The target was UPF0102 protein ID47_10260 from Alphaproteobacteria, or possibly one domain of it. The site in question took in one face of a helix, a strand, the loop between them and the stretch near the C-terminus.

The target sequence: MKWTSYTKGLAAEYLASLFLLFKGYIPQARRYKTPWGEIDLIVKRGKTLVFVEVKKRKYLNCGLEAITAKQRKRIEKAGQVYLGSVNIDFNTVRFDVVIATPKRFYHLKDAWRTV

The starting binder, a 113-residue nanobody (VHH): DVQLVESGGGLVQPGGSLRLSCAASESISSTQAMAWYRQGPGEQRELVAVIYLLGVTKYADSVKGRFTISRDNAKNMVYLLMSNLRPEDTAVYYCNRFSDGPWGQGTQVTVSS

Computed backbone of the complex, before any changes:
Amino acid sequence: MKWTSYTKGLAAEYLASLFLLFKGYIPQARRYKTPWGEIDLIVKRGKTLVFVEVKKRKYLNCGLEAITAKQRKRIEKAGQVYLGSVNIDFNTVRFDVVIATPKRFYHLKDAWRTV
Amino acid sequence: DVQLVESGGGLVQPGGSLRLSCAASESISSTQAMAWYRQGPGEQRELVAVIYLLGVTKYADSVKGRFTISRDNAKNMVYLLMSNLRPEDTAVYYCNRFSDGPWGQGTQVTVSS
């Protein structure tokens, strides 16, 4: 059975969720979508809520490109909606990137900040 | 560690307004939520308002629509604008990093006719 581009993206996001789970990040949402933007994974560890972008790349150096300003804004808009919808039991909010390669996952913590 | 100093309290009539300020001794990360708490006479300290990353705010039901939390990261300041004040808003108000402590001296707000 051939995997479509969409199906392969779902598998990478699911595996990234497991990777983060083994690091203690408890899944809160996956593929959280709004009319203004979307977030691949939302996870929490202790009092830190993390919005995660999953990038699937053949090699790590292909995955090191910066997240575009447009994509950051879409993630931030979806993050605002999510924060408005949940109970307050965390005191830190962070944006991370997970790069999925065939060999391993790379976790880039605190990949960008809003000013 | 970061020290937080509250100011702007005072005596005000019911229906009045005050703006409280919280000055931080050093820069606080934008990822760190900031909060205002209050403690009335003989009462437990209660959460009043929180401001998160992206400017998302949450409020205690008793103050929704009357109080506004904001922050100015460039000035290391957090504010609480209080409008339509009521006698039950009388308390010492504290600013904190949405944690259990340490607490500053706070600023007294007294709403009395």

Residues are numbered straight along each chain, without an antibody numbering scheme. Every structure and outcome here was computed, so the verdicts reflect predicted interfaces and no measured affinity. Each round made its changes on the best design so far, initially the starting nanobody, which could not be placed on the target with confidence.

Round 1 tried Gln32Tyr in the binder's CDR1 and Phe98Asp in CDR3, and the pair ranked lower than the start. One polar side chain had become aromatic, and one aromatic had become acidic. Neither design had a trustworthy pose, so there were no contacts to explain the difference.

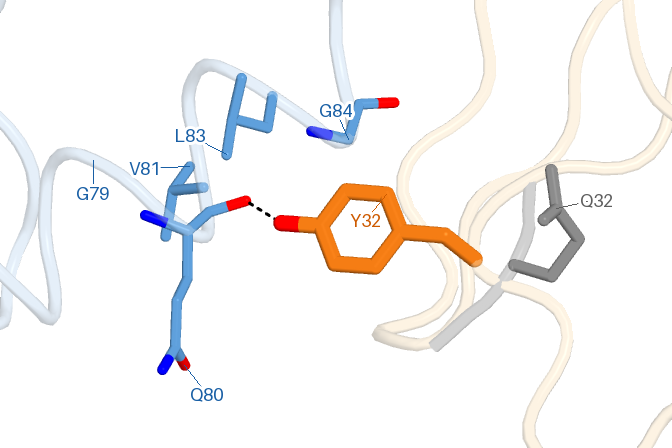
Gln32Tyr near target Gly79, Gln80, Val81, Leu83 and Gly84, with the old binder laid onto the new pose and the old side chain gray, the new one orange and target residues blue. Dashes in these pictures mark polar contacts in a single prediction; the discussion ignores those that don't recur across predictions.

Round 2 combined Gln32Ser with Arg97Ser in CDR3, which underperformed in silico. Both side chains got shorter and a positive charge went, but the binder's placement remained uncertain.

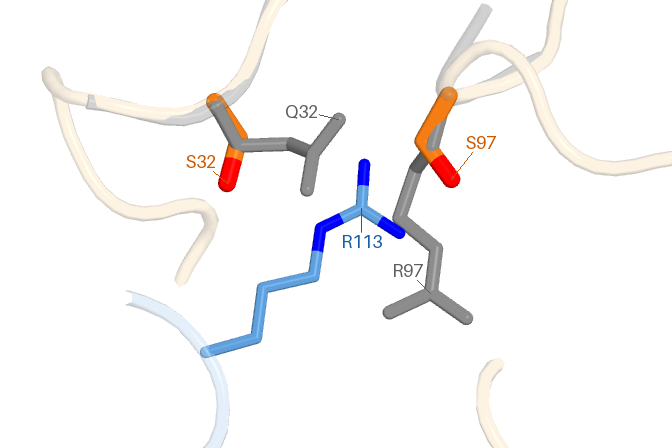
Gln32Ser and Arg97Ser with target Arg113, the old binder overlaid on the new pose.

In round 3, Val56Asn in CDR2 was predicted to diminish binding. Trading a small hydrophobic group for an amide gave no dependable pose either, and the starting design stayed.

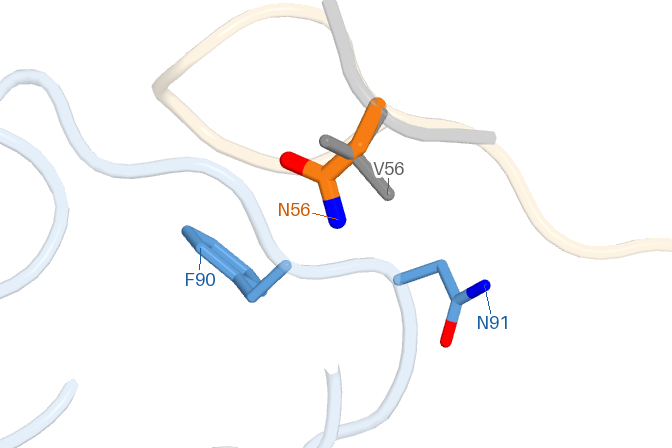
Val56Asn near target Phe90 and Asn91, with the old binder superimposed on the new pose.

Round 4 paired Thr31Ser in CDR1 with Tyr52Phe in CDR2 and ranked lower. The changes removed only a methyl and a hydroxyl group, and the model still could not settle on an interface.

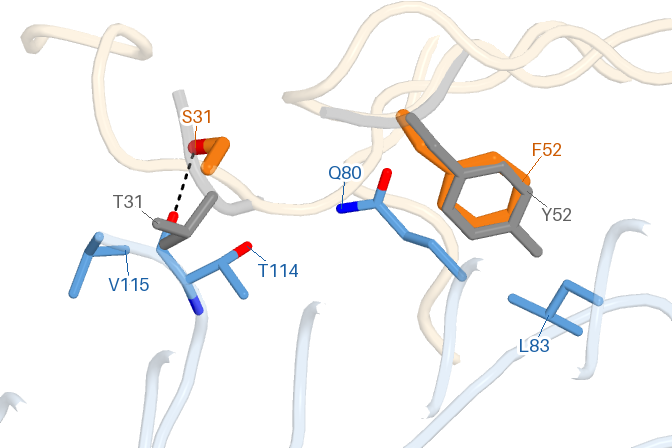
Thr31Ser and Tyr52Phe with target Gln80, Leu83, Thr114 and Val115, the old binder laid onto the new pose.

Round 5 tried Thr31Asn alone, and it outperformed the start in silico. A credible pose now appeared. The binder's Asn31 formed a backbone-to-backbone hydrogen bond with Val93 in the target's strand, packed against Val93 and Arg113, and hydrogen-bonded to Asp110. Its amide, reaching further than threonine's hydroxyl, may have helped hold CDR1 along the strand. This became the best design so far.

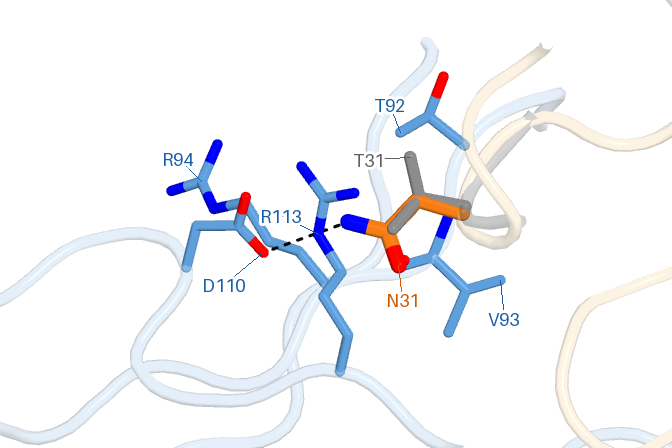
Thr31Asn beside target Thr92, Val93, Arg94, Asp110 and Arg113.

Round 6 made Ser99Asn in CDR3, which was expected to hurt badly. The serine had only grazed the target's Asn91, yet with asparagine the pose became unreliable. So light a contact did not explain so large a drop.

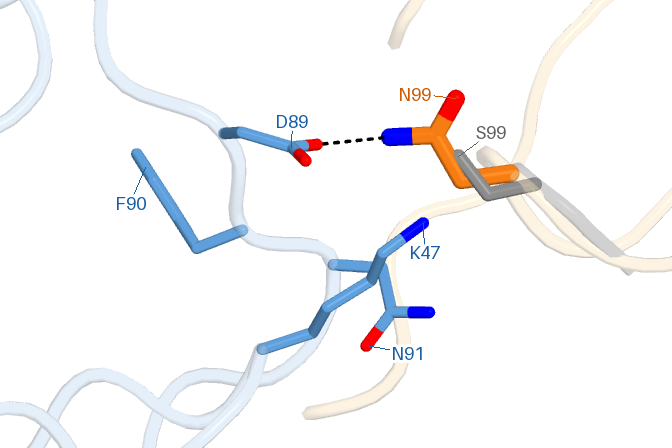
Ser99Asn near target Lys47, Asp89, Phe90 and Asn91.

Round 7 tested Phe98Asp by itself, and it ranked lower. The binder's Phe98 had rested against Ile88, Phe90 and Asn91 in the target's loop, with its backbone hydrogen-bonded to Asn91. The aspartate version could not be placed confidently. It probably gave up that packing while putting a negative charge near the target's Asp89.

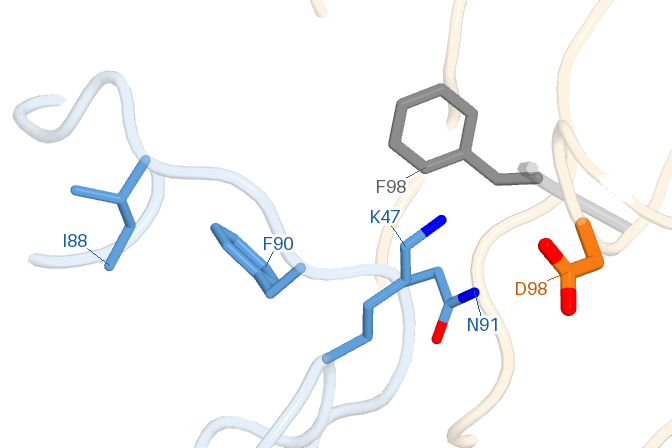
Phe98Asp with target Lys47, Ile88, Phe90 and Asn91.

In round 8, Tyr52Thr and Val56Thr together underperformed by a wide margin. The binder's Tyr52 had packed against the target's Ile88 and Phe90 and hydrogen-bonded to the Phe90 backbone, while Val56 lay against Gln80 and Leu83 on the helix. No reliable pose survived. Losing the ring or making position 56 more polar could each have weakened the packing.

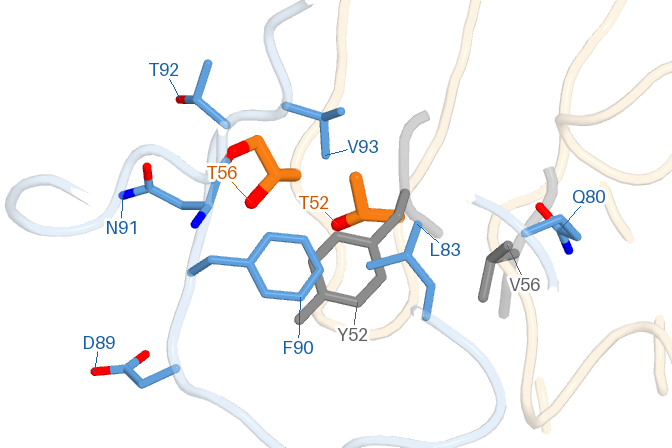
Tyr52Thr and Val56Thr with target Gln80, Leu83 and the stretch from Asp89 to Val93.

Round 9 brought Leu53Ile in CDR2 and Phe98Lys, a combination predicted to boost binding greatly. Leu53 had packed against the target's Val93 and Phe95, whereas Ile53 met Val93 and Thr114. Lys98 gave up packing on Ile88 and Phe90 but kept its Asn91 contacts, adding a salt bridge to Asp89 and a hydrogen bond to the Phe90 backbone. The binder's Gln32 also gained a hydrogen bond to the target's Thr92. A long, positive side chain seemed well suited to this acidic spot, although the changes were not tested separately. Both were carried forward.

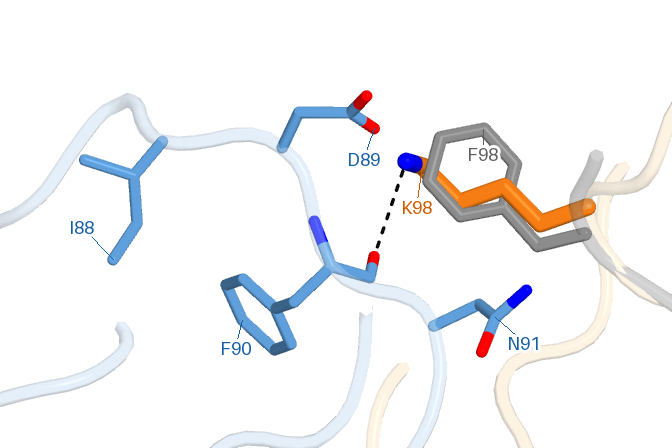
Phe98Lys beside target Ile88, Asp89, Phe90 and Asn91.

Round 10 tried Asn31His with Lys58Trp in CDR2 and ranked far lower. Asn31 had been hydrogen-bonding to the target's Val93 backbone. Lys58 had hydrogen-bonded to the backbone of Leu83 and Val86 and packed against Gly84, at the end of the helix, where exposed carbonyls generally welcome a lysine. With bulky rings at both positions the pose became doubtful, and either could have been responsible.

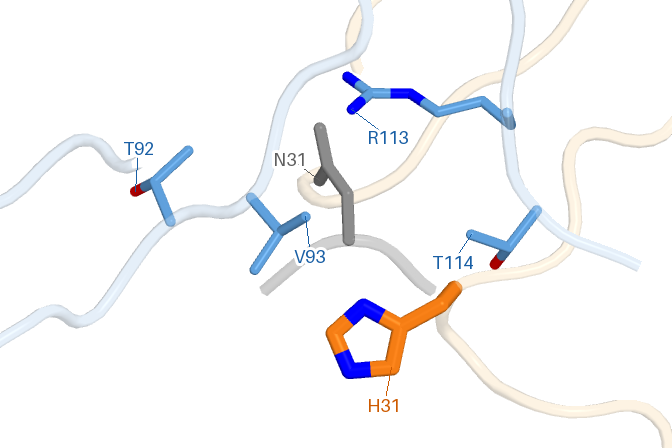
Asn31His near target Thr92, Val93, Arg113 and Thr114.

Round 11, Ile53Glu with Lys98Leu, was predicted to diminish binding sharply. Glu53 hydrogen-bonded to the target's Thr114 but no longer packed against Val93. Leu98 packed against Ile88 and Asn91, without the salt bridge or the bond to Phe90. The binder's Asn31, Val50 and Tyr52 picked up contacts, while Asn31 and Gln32 lost hydrogen bonds to the strand. The gains apparently could not make up for the lost charge pair and looser hold on the strand.

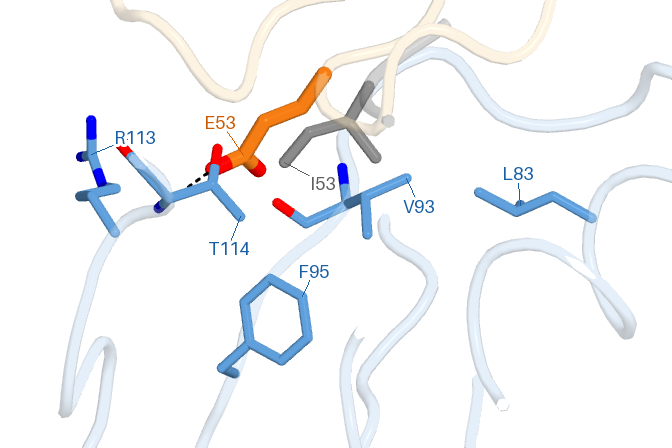
Ile53Glu with target Leu83, Val93, Phe95, Arg113 and Thr114.

Round 12 combined Leu54Ile in CDR2 with Lys98Leu and underperformed heavily in silico. Leu54 had packed against the target's Glu76, Gly79, Gln80 and Thr114. Isoleucine kept Gly79 and Gln80, including a backbone hydrogen bond to the latter, but exchanged the others for Leu83 and Phe95. Leu98 only packed against Asn91, and the same CDR1 hydrogen bonds disappeared as in round 11. The blame could not be divided from this round.

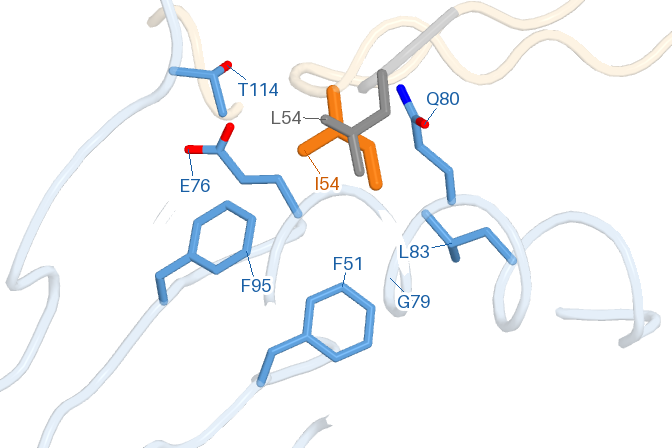
Leu54Ile among target Phe51, Glu76, Gly79, Gln80, Leu83, Phe95 and Thr114.

In round 13, Ser29Gln in CDR1 and Tyr52Gln were expected to hurt. Ser29 had hydrogen-bonded to the target's Arg113, which the longer glutamine merely brushed. Gln52 still packed against Phe90, and the binder's Asn31 gained packing against Arg113. However, Gln32 lost its hydrogen bonds to the target's Asn91 and Thr92, and Lys98 lost its salt bridge, suggesting that the binder sat less snugly along the loop.

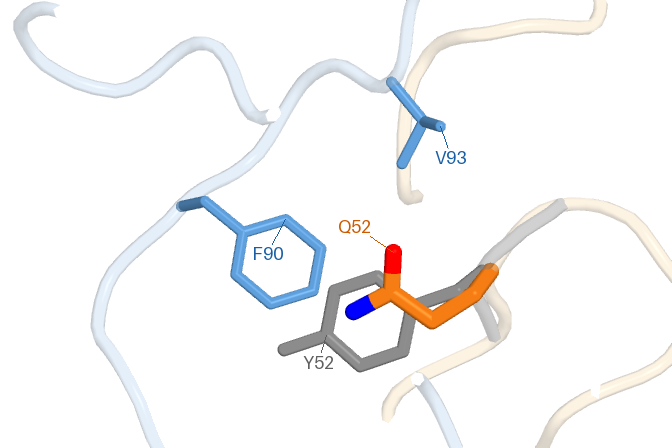
Tyr52Gln next to target Phe90 and Val93.

Round 14 introduced Ser30Asn in CDR1 and Arg97Gln, and the design ranked higher. Ser30 had scarcely reached the target's Thr114, while the longer Asn30 hydrogen-bonded to it. Position 97 stayed in marginal contact with the target's Asn91. The new bond was the visible gain, though removing arginine's charge may also have mattered. Both changes joined the best design so far.

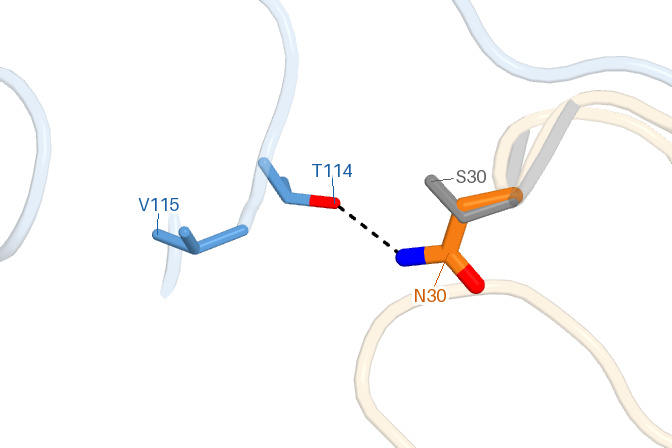
Ser30Asn beside target Thr114 and Val115.

Round 15 made Tyr52Ser and Gln97Ser, which were expected to hurt severely. Tyr52 had packed against the target's Phe90, Gln97 had hardly touched Asn91, and the variant had no convincing pose. Losing the ring seemed the likelier cause, in line with round 8, but neither round isolated it.

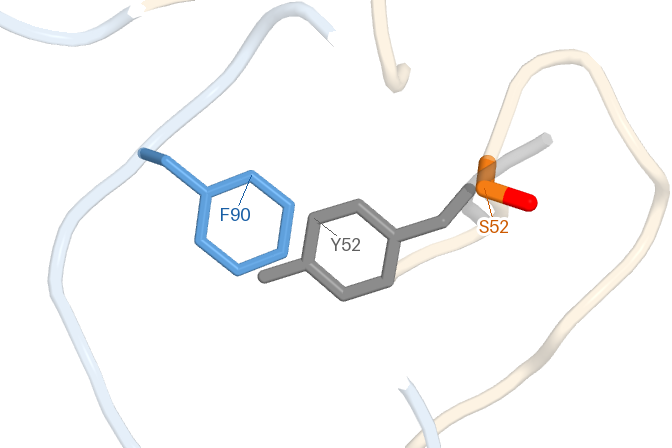
Tyr52Ser and target Phe90, with the variant laid onto the earlier design's pose.

In round 16, Asn31Thr and Lys98Asp ranked far lower. Asn31 had gripped the target's Val93 and Lys98 had paired with Asp89, and without them the placement became uncertain. This undid the change from round 5 and presumably turned a charge attraction into a repulsion, so both could have contributed.

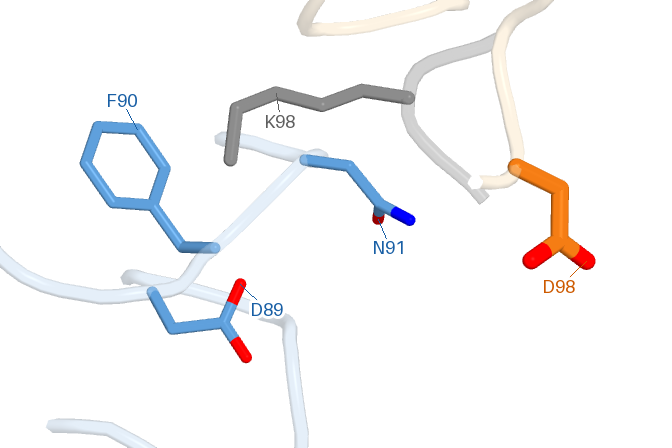
Lys98Asp near target Asp89, Phe90 and Asn91, with the variant overlaid on the earlier pose.

Round 17 tested Leu54Ile alone, and it was predicted to diminish binding greatly. Isoleucine kept the contacts with the target's Gly79 and Gln80, lost Glu76, and gained Leu83 and Thr114. The binder's Asn30 even added a hydrogen bond to the Thr114 backbone. These contacts did not account for the size of the loss. Perhaps branching next to the backbone fitted the helix less well, which could also have affected round 12.

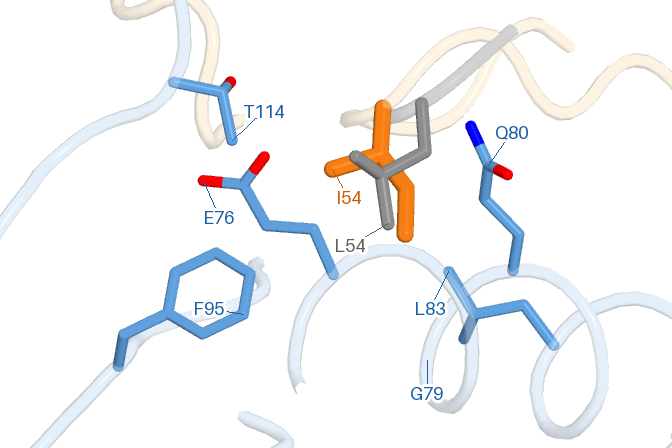
Leu54Ile with target Glu76, Gly79, Gln80, Leu83, Phe95 and Thr114.

Round 18 paired Ile53Thr with Lys98Phe and underperformed in silico. Thr53 still packed against the target's Val93 and swapped packing on Thr114 for a hydrogen bond. Phe98 again lay against Ile88, Phe90 and Asn91, but lost the salt bridge and the hydrogen bond to Phe90. The binder's Tyr52 and Leu54 gained contacts. As in round 11, extra packing did not appear to compensate for losing the lysine and isoleucine together.

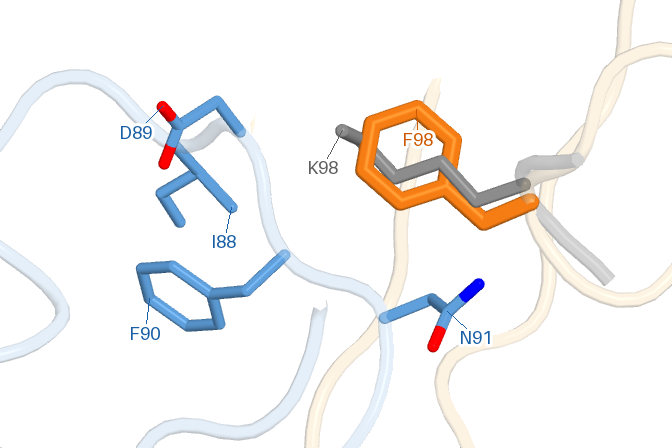
Lys98Phe beside target Ile88, Asp89, Phe90 and Asn91.

Round 19 tried Asn31Lys and Leu54Gln, which ranked far lower. Asn31 had held the target's strand and Leu54 its helix, and the variant could not be positioned reliably. Lysine may have been repelled by the target's nearby Arg113, or glutamine may have been too polar to pack like leucine.

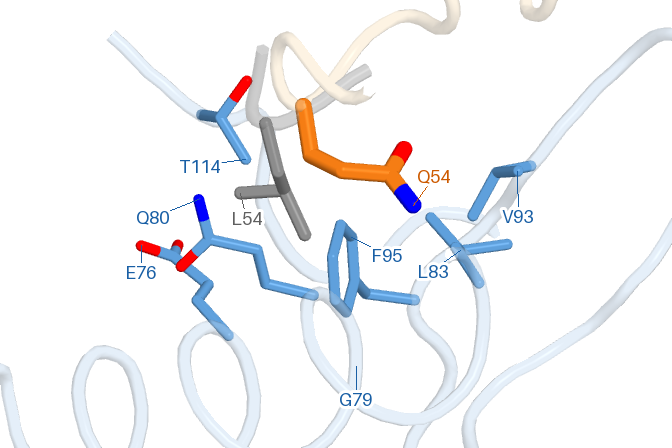
Leu54Gln with target Glu76, Gly79, Gln80, Leu83, Val93, Phe95 and Thr114, the variant superimposed on the earlier pose.

The best design overall came from round 14 and carried Ser30Asn, Thr31Asn, Leu53Ile, Arg97Gln and Phe98Lys. It ranked far higher than the start and had a confident predicted interface.

Its sequence: DVQLVESGGGLVQPGGSLRLSCAASESISNNQAMAWYRQGPGEQRELVAVIYILGVTKYADSVKGRFTISRDNAKNMVYLLMSNLRPEDTAVYYCNQKSDGPWGQGTQVTVSS

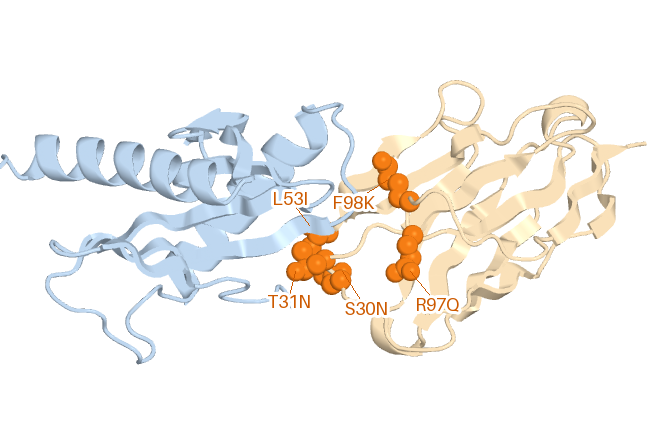
The final complex, with the target pale blue, the binder pale orange and the side chains that differ from the start as orange spheres.

For this target, the predictions favored a polar CDR1 running along the strand. The binder's Asn31 and Ala33 paired backbone to backbone with the target's Val93 and Asn91, and Gln32 hydrogen-bonded to Asn91 and Thr92. Asparagine at 31 was the only change to improve the ranking on its own. Beside it, the small polar Ser29 and Asn30 reached the target's Arg113 and Thr114.

In CDR2, the models favored mostly hydrophobic packing: Tyr52 against the target's Phe90, Ile53 against Val93 and Thr114, and Leu54 and Val56 against the helix around Gln80. Lys58 added hydrogen bonds at the helix end. In CDR3, they favored a long, positive side chain at 98, facing the target's Asp89.

The clearest things to avoid, each predicted to hurt when tested alone, were isoleucine at 54, asparagine at 56 or 99, and aspartate at 98. Replacing Asn31, Tyr52 or Lys98, or making position 53 polar, also ranked lower every time, though always alongside another change.